User: A tryptophan on a β-strand stands out in this site on mouse FKBP14, in its FKBP-type peptidyl-prolyl isomerase domain. I have a nanobody designed against it.

Target: GDLMLVHYEGYLEKDGSLFHSTHKHNNGQPVWFTLGILEVLKGWDQGLKGMCVGEKRKLTVPPALGYGKEGKGKIPPESTLIFNIDLLEIR

Starting binder: EVQLVESGGGLVQPGRSLTLSCAASGSPISTNFMGWYRQAPGKQRELVAAIKGGILIYADSVKGRFTISRDNAKNSIYLQMNSLRPEDTALYYCAREQYNRLFTTYWGQGTQVTVSS

Predicted complex (target, then binder):
Amino acid sequence: GDLMLVHYEGYLEKDGSLFHSTHKHNNGQPVWFTLGILEVLKGWDQGLKGMCVGEKRKLTVPPALGYGKEGKGKIPPESTLIFNIDLLEIR
Amino acid sequence: EVQLVESGGGLVQPGRSLTLSCAASGSPISTNFMGWYRQAPGKQRELVAAIKGGILIYADSVKGRFTISRDNAKNSIYLQMNSLRPEDTALYYCAREQYNRLFTTYWGQGTQVTVSS
Repeated sequence: GDLMLVHYEGYLEKDGSLFHSTHKHNNGQPVWFTLGILEVLKGWDQGLKGMCVGEKRKLTVPPALGYGKEGKGKIPPESTLIFNIDLLEIR
Repeated sequence: EVQLVESGGGLVQPGRSLTLSCAASGSPISTNFMGWYRQAPGKQRELVAAIKGGILIYADSVKGRFTISRDNAKNSIYLQMNSLRPEDTALYYCAREQYNRLFTTYWGQGTQVTVSS
């Protein structure tokens, strides 16, 4: 339920390719979201529980907790995703 | 497809006020994070004010002087800027975060605010 501010990078596990970075692809701006209400991937809602301000966390998100069989955009179906997440603020 | 159009910038003297507007096309903004950011030449873009649901966020440098608001019927956000200072001079951007199980941030083109004698 907390409003969180994060920087993150996302990679495809298969080939290590970067599909998004808030530093590179978002004018250097982190993103705001509410944890636990499915605004983000299930893997994020589960994996970021208990995260503290200043913490950096690496998530490995299997397809079932990510984009599943459908994929999305640059992310193929049945992709395992690697995220590096830096929690900057909780409101 | 999704567009954000800022307006209301201009040249004003210190101590004066301006109101910035950002009209969003597409889906309703009522559940989105909507924010005003600014960027002065040679500096990093910074958050000025934001609204998400009932939560309001302000940078320390603008608290008490700036007010963000949302009009869901017009699908727009506003920034009321009072007691303007030369250090508020910047290109002001509207931003919208949409949550499609992946972050998509849409940015406007920016509107220039210049505070000078």

How should I read comparisons between variants?

Model: The structures and binding effects are presumably reasonable guesses from a prediction model, and none is measured. Each variant is compared with its parent, the best design so far. Numbering runs sequentially along each chain and follows no antibody scheme.

User: If we introduce N100L in CDR3, should we expect the binder to improve?

Model: No, expect a decline. Leucine keeps the backbone hydrogen bond that Asn100 makes to target Lys72. Binder Leu102 gains contact with target Tyr67 while binder Trp107 loses target Asn27, an exchange that does not clearly explain the result.

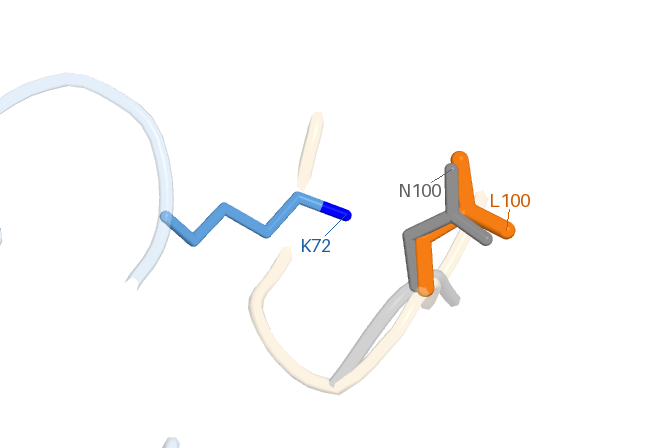
N100L beside target Lys72, with the old side chain gray, the new one orange and target residues blue. Only one of the repeated predictions is pictured each time, with dashes for its possible hydrogen bonds; the text follows the consensus of the predictions, so the two can differ.

User: Does Y99P, also in CDR3, weaken or strengthen the association?

Model: It is predicted to weaken it. Tyr99 hydrogen-bonds to the backbone of target Trp32 and lies against target Trp32, Phe33 and Glu39. Proline, short and without a hydroxyl, reaches only Glu39.

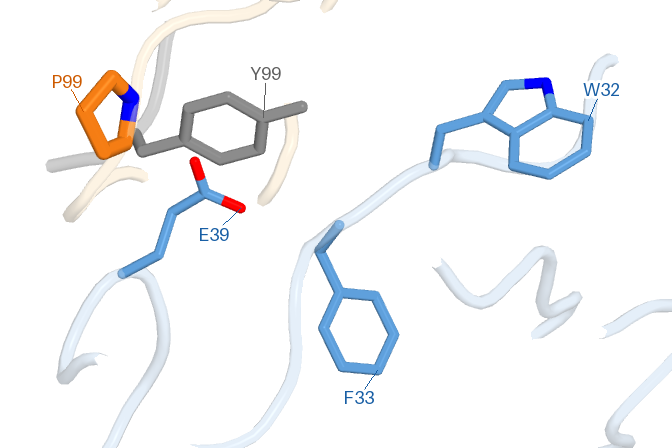
Y99P with target Trp32, Phe33 and Glu39.

User: Does E97R make the binder stick better?

Model: No, predicted binding is far worse. Glu97 in CDR3 sits against target Val31 and Trp32 and hydrogen-bonds to the Trp32 backbone. The arginine variant has no reliable pose, so a poor fit for the longer, positive side chain is only an inference.

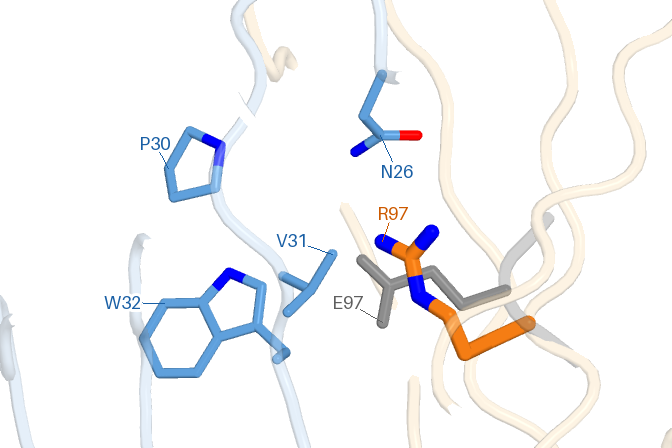
E97R with target Asn26, Pro30, Val31 and Trp32.

User: Is binding enhanced by N100Y?

Model: No, it is predicted to diminish. The backbone hydrogen bond to target Lys72 gives way to a glancing touch. Binder Ile57 also loses target Arg91, and binder Trp107 loses target Asn27, suggesting that the bulky ring shifts the nanobody.

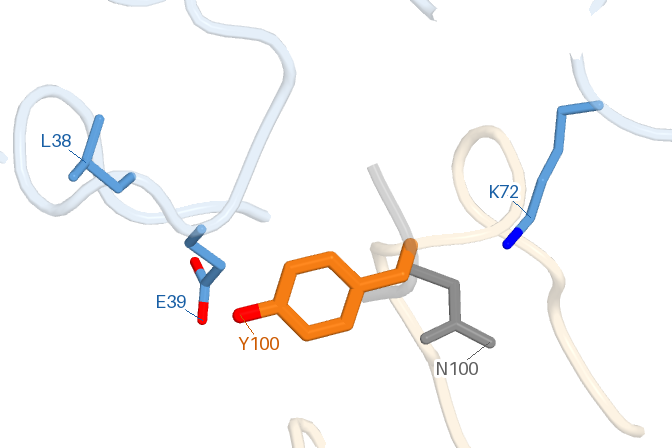
N100Y with target Leu38, Glu39 and Lys72.

User: Does Y99I improve recognition of the target?

Model: No, modelled recognition is about the same. Isoleucine gives up target Trp32, hydrogen bond included, but keeps target Phe33 and Glu39 and adds Val40. This nonpolar contact may compensate, as may binder Leu102 meeting target Tyr67 and Lys72.

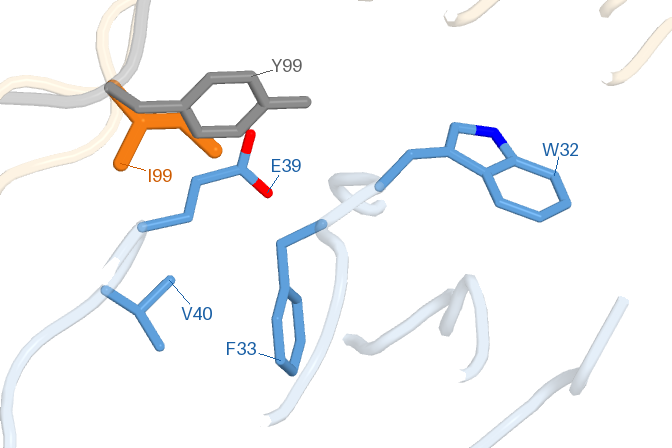
Y99I with target Trp32, Phe33, Glu39 and Val40.

User: Does F103I+T104E in CDR3 improve binding?

Model: Yes, in the prediction, and this variant becomes the parent. Like Phe103, Ile103 nestles among target Tyr8, Val31, Val40 and Trp44; it loses target Phe33 but adds a backbone hydrogen bond to Tyr8. Thr104 has no stable contact, whereas Glu104 grazes target His20, Asn26 and Val31. A smaller hydrophobic residue may seat the loop better in this nonpolar pocket, but neither mutation can be credited alone.

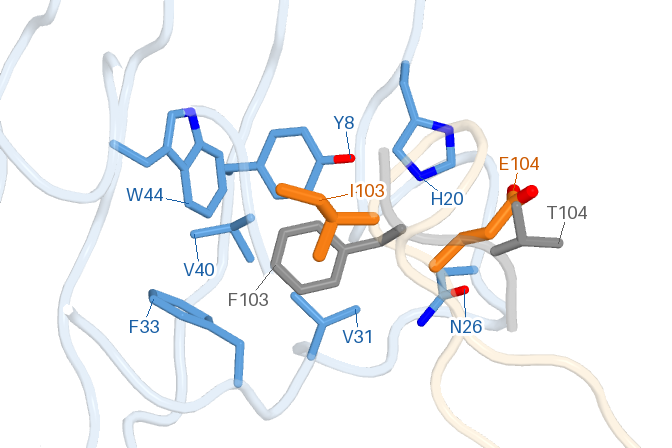
F103I+T104E with target Tyr8, His20, Asn26, Val31, Phe33, Val40 and Trp44.

User: If we introduce Y99M, should we expect an improvement?

Model: No, expect a large decline. In this parent, Tyr99 touches target Trp32, Phe33, Glu39 and Val40. Methionine retains only Glu39 and loses the hydrogen bond to Trp32, so hydrophobicity alone seems insufficient without a shape that fits.

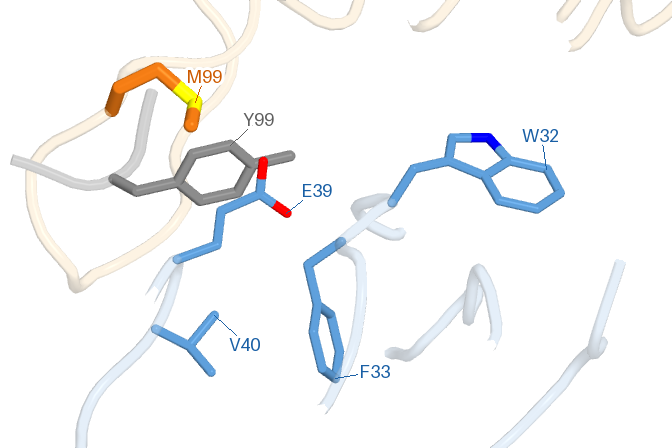
Y99M with target Trp32, Phe33, Glu39 and Val40.

User: Does L102S weaken or strengthen the association?

Model: It strengthens the predicted association and is carried forward. This CDR3 position leaves target Phe19 and His20 and forms a hydrogen bond between its own backbone and that of target Glu39. Binder Arg101 gains the same kind of bond, and Ile103 reaches target Phe33. The small serine probably lets the two loops pair more closely.

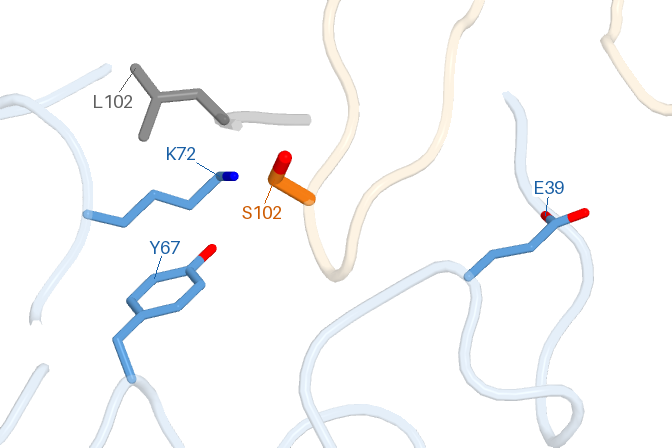
L102S with target Glu39, Tyr67 and Lys72, the old binder overlaid on the new pose.

User: Does T31V in CDR1 make the binder stick better?

Model: No, predicted binding stays roughly where it is. Threonine and the similarly sized valine both only brush target Glu39, so the hydroxyl seems to matter little. The parent keeps Thr31.

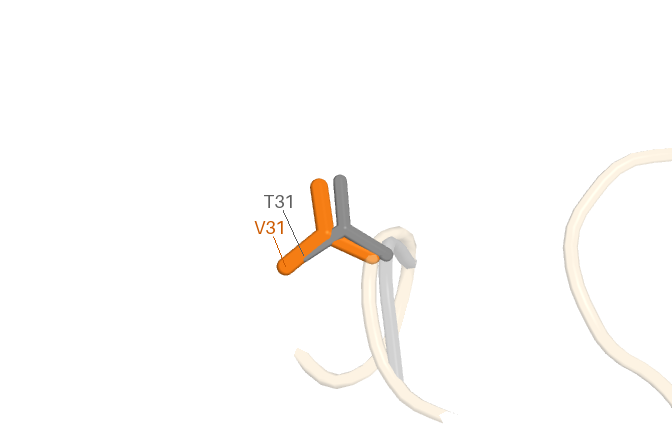
T31V, with no target residue close enough to draw.

User: Is binding enhanced by E97Q?

Model: No, it is essentially unaltered in the model, and Glu97 stays. Glutamine preserves the contact with target Val31 and the hydrogen bond to the Trp32 backbone, and also leans on Trp32. Taken with E97R, this suggests that size and hydrogen bonding matter more than negative charge.

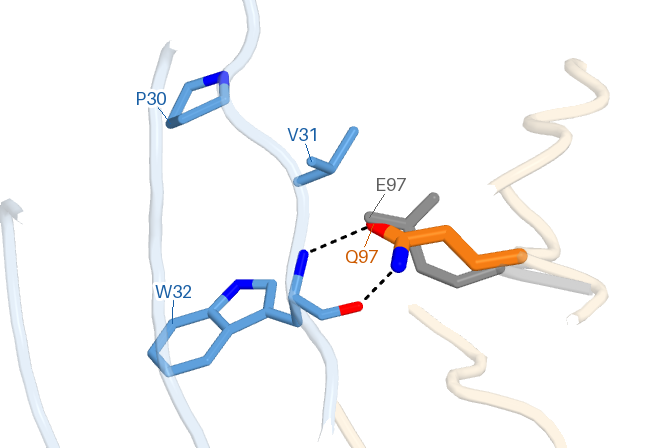
E97Q with target Pro30, Val31 and Trp32.

User: Does F33R, in the binder's CDR1, improve recognition?

Model: No, predicted recognition worsens greatly. Both side chains rest against target Trp32, although binder Leu47 loses its contact with that residue. A charged arginine is probably a poor substitute for an aromatic ring beside the tryptophan.

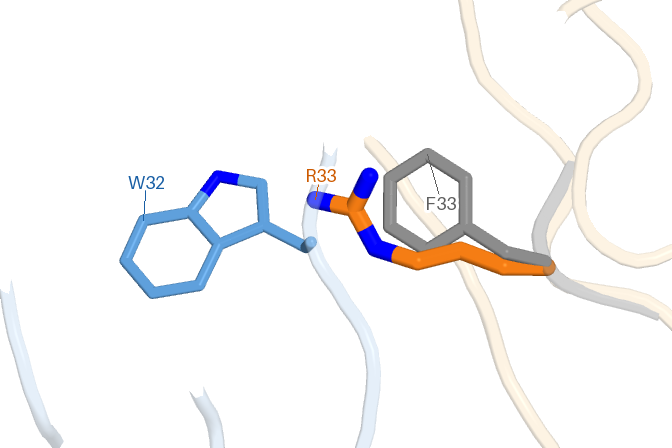
F33R with target Trp32, the old binder overlaid on the new pose.

User: Does R101D in CDR3 improve binding?

Model: No, it makes predicted binding worse. Arg101 lies along target Tyr67, bonds through its backbone to target Glu39 and Tyr67, and hydrogen-bonds to the target Gly66 backbone. Aspartate instead touches target Lys72 and bonds to the Lys74 backbone. The short, acidic side chain appears to reposition the loop, and framework contacts with target Asn27 and Gln29 thin out too.

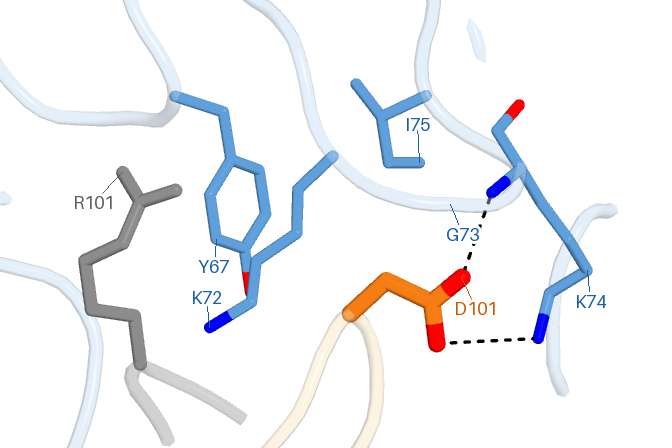
R101D with target Tyr67 and Lys72 through Ile75, the old binder overlaid on the new pose.

User: Should we expect N100E to improve the binder?

Model: No, expect a decline. The backbone hydrogen bond to target Lys72 survives, but binder Arg101 and Ser102 lose their backbone pairing with target Glu39. Repulsion between the glutamates might contribute, though neutral replacements here also fare worse than asparagine.

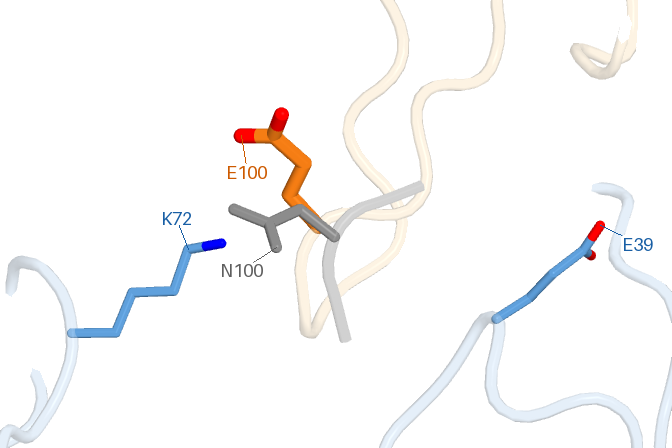
N100E with target Glu39 and Lys72.

User: Does Y99K+R101W weaken or strengthen the association?

Model: It is predicted to weaken it sharply. Lys99 keeps only target Glu39, losing tyrosine's hold on target Trp32 and Phe33. Trp101 retains the backbone bonds to target Glu39 and Tyr67, but its side chain trades Gly66 and Tyr67 for Val40, Leu41 and Lys42. The losses at position 99 resemble those of Y99M, although either mutation could contribute.

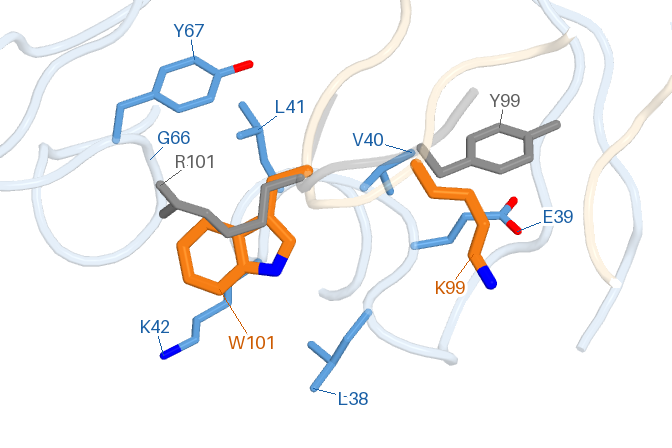
Y99K+R101W with target Leu38 through Lys42, Gly66 and Tyr67.

User: Does T31N make the binder stick better?

Model: No, computed binding hardly moves, and the parent is unchanged. Asparagine skims target Glu39 just as threonine does, consistent with a position at the rim of the interface.

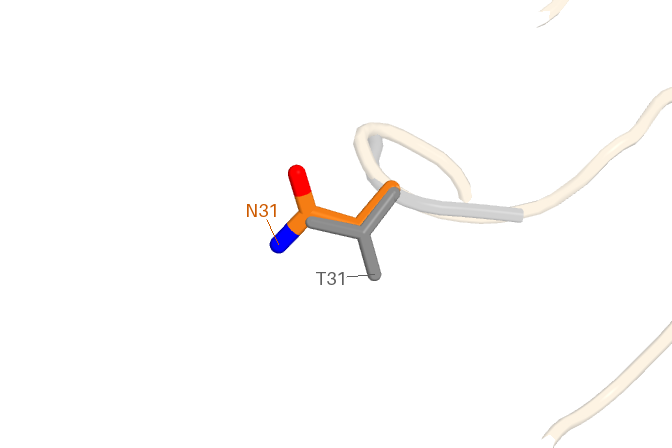
T31N, with no target residue close enough to draw.

User: Is binding enhanced by N100R+I103G?

Model: No, it is predicted to be greatly diminished. Arg100 loses the backbone bond to target Lys72 and finds no lasting partner. Gly103 bonds through its backbone to target Tyr8 but has no side chain to cover target Val31, Phe33 and Val40. The loop's backbone pairing with target Glu39 also disappears. An emptied pocket is a plausible cause, but the two mutations are not separated here.

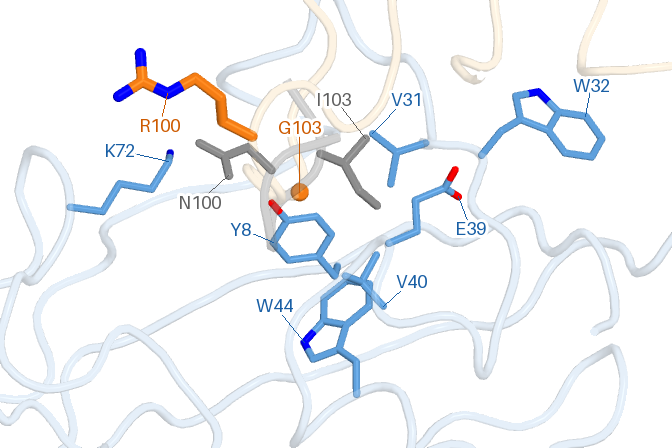
N100R+I103G with target Tyr8, Val31, Trp32, Glu39, Val40, Trp44 and Lys72.

User: Does E97Q+Y99P improve recognition?

Model: No, modelled recognition worsens. Gln97 maintains glutamate's hydrogen bond to target Trp32, while Pro99 loses tyrosine's bond and its contacts with target Trp32 and Phe33. Proline is the likelier cause, since E97Q alone is neutral and Y99P alone sets back the starting design.

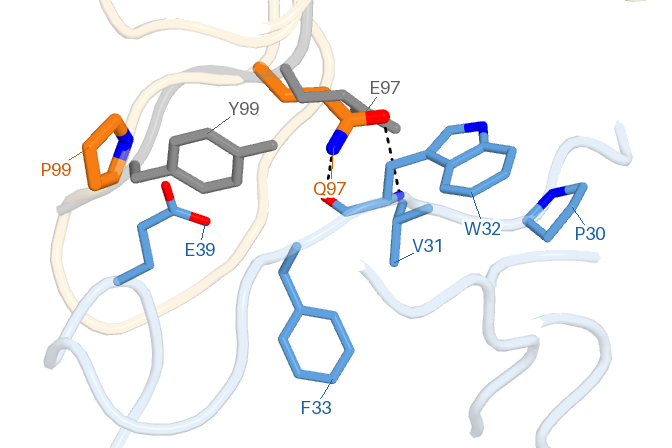
E97Q+Y99P with target Pro30, Val31, Trp32, Phe33 and Glu39.

User: Does T105V in CDR3 improve binding?

Model: Yes, binding is expected to improve, and the mutation is kept. Valine sits against target Asn26 as threonine does. Binder Glu97, Ser102 and Trp107 gain contacts with target Trp32, Lys72 and Asn27, respectively, while binder Leu47 loses Trp32. Thr105 makes no hydrogen bond to the target in this parent, so a methyl in place of its hydroxyl may be easier to bury.

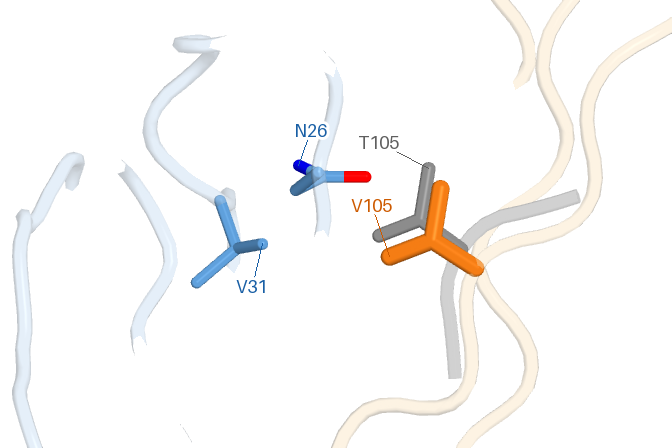
T105V with target Asn26 and Val31.

User: Which design is best overall?

Model: The one carrying L102S+F103I+T104E+T105V. It is predicted to bind far better than the start, with a confidently modelled interface.

Final binder: EVQLVESGGGLVQPGRSLTLSCAASGSPISTNFMGWYRQAPGKQRELVAAIKGGILIYADSVKGRFTISRDNAKNSIYLQMNSLRPEDTALYYCAREQYNRSIEVYWGQGTQVTVSS

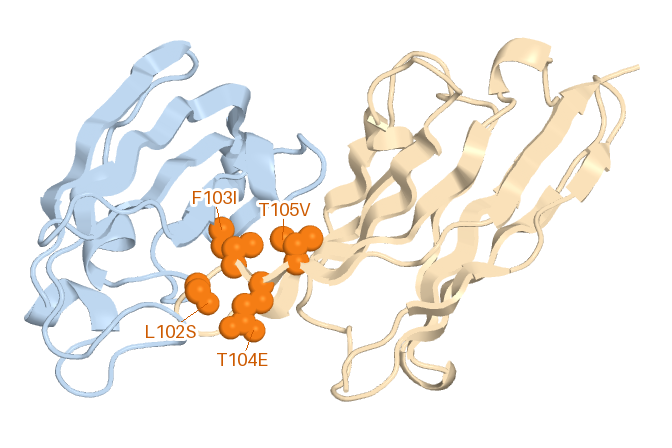
The whole final complex, with the target pale blue, the binder pale orange and side chains that differ from the start as orange spheres.

User: What does this target want from a binder?

Model: The predictions favor surrounding target Trp32 with an aromatic ring at binder position 33, glutamate or glutamine at 97 to bond to its backbone, and tyrosine at 99. Isoleucine at 99, which also reaches target Phe33, is tolerated in the starting design.

Further along CDR3, they favor Asn100 by target Lys72, then Arg101 and a small Ser102 pairing with the backbone of target Glu39. Hydrophobic Ile103 covers target Val31, Phe33 and Val40, and is favored together with Glu104, which forms a salt bridge to target Lys72 in the final model. Nonpolar Val105 suits the spot beside target Asn26.

Around this core, binder Lys52 forms a salt bridge to target Glu39, Ile55 and Ile57 meet target Leu3 and Trp32, and framework Tyr37, Arg45 and Trp107 hold the target's Asn26 to Gln29 loop, though no variant probes these positions. Binder position 31 appears permissive.

The predictions argue against arginine at binder positions 33 or 97, proline or methionine at 99, leucine, tyrosine or glutamate at 100, and aspartate at 101, as well as the pairs Y99K+R101W and N100R+I103G.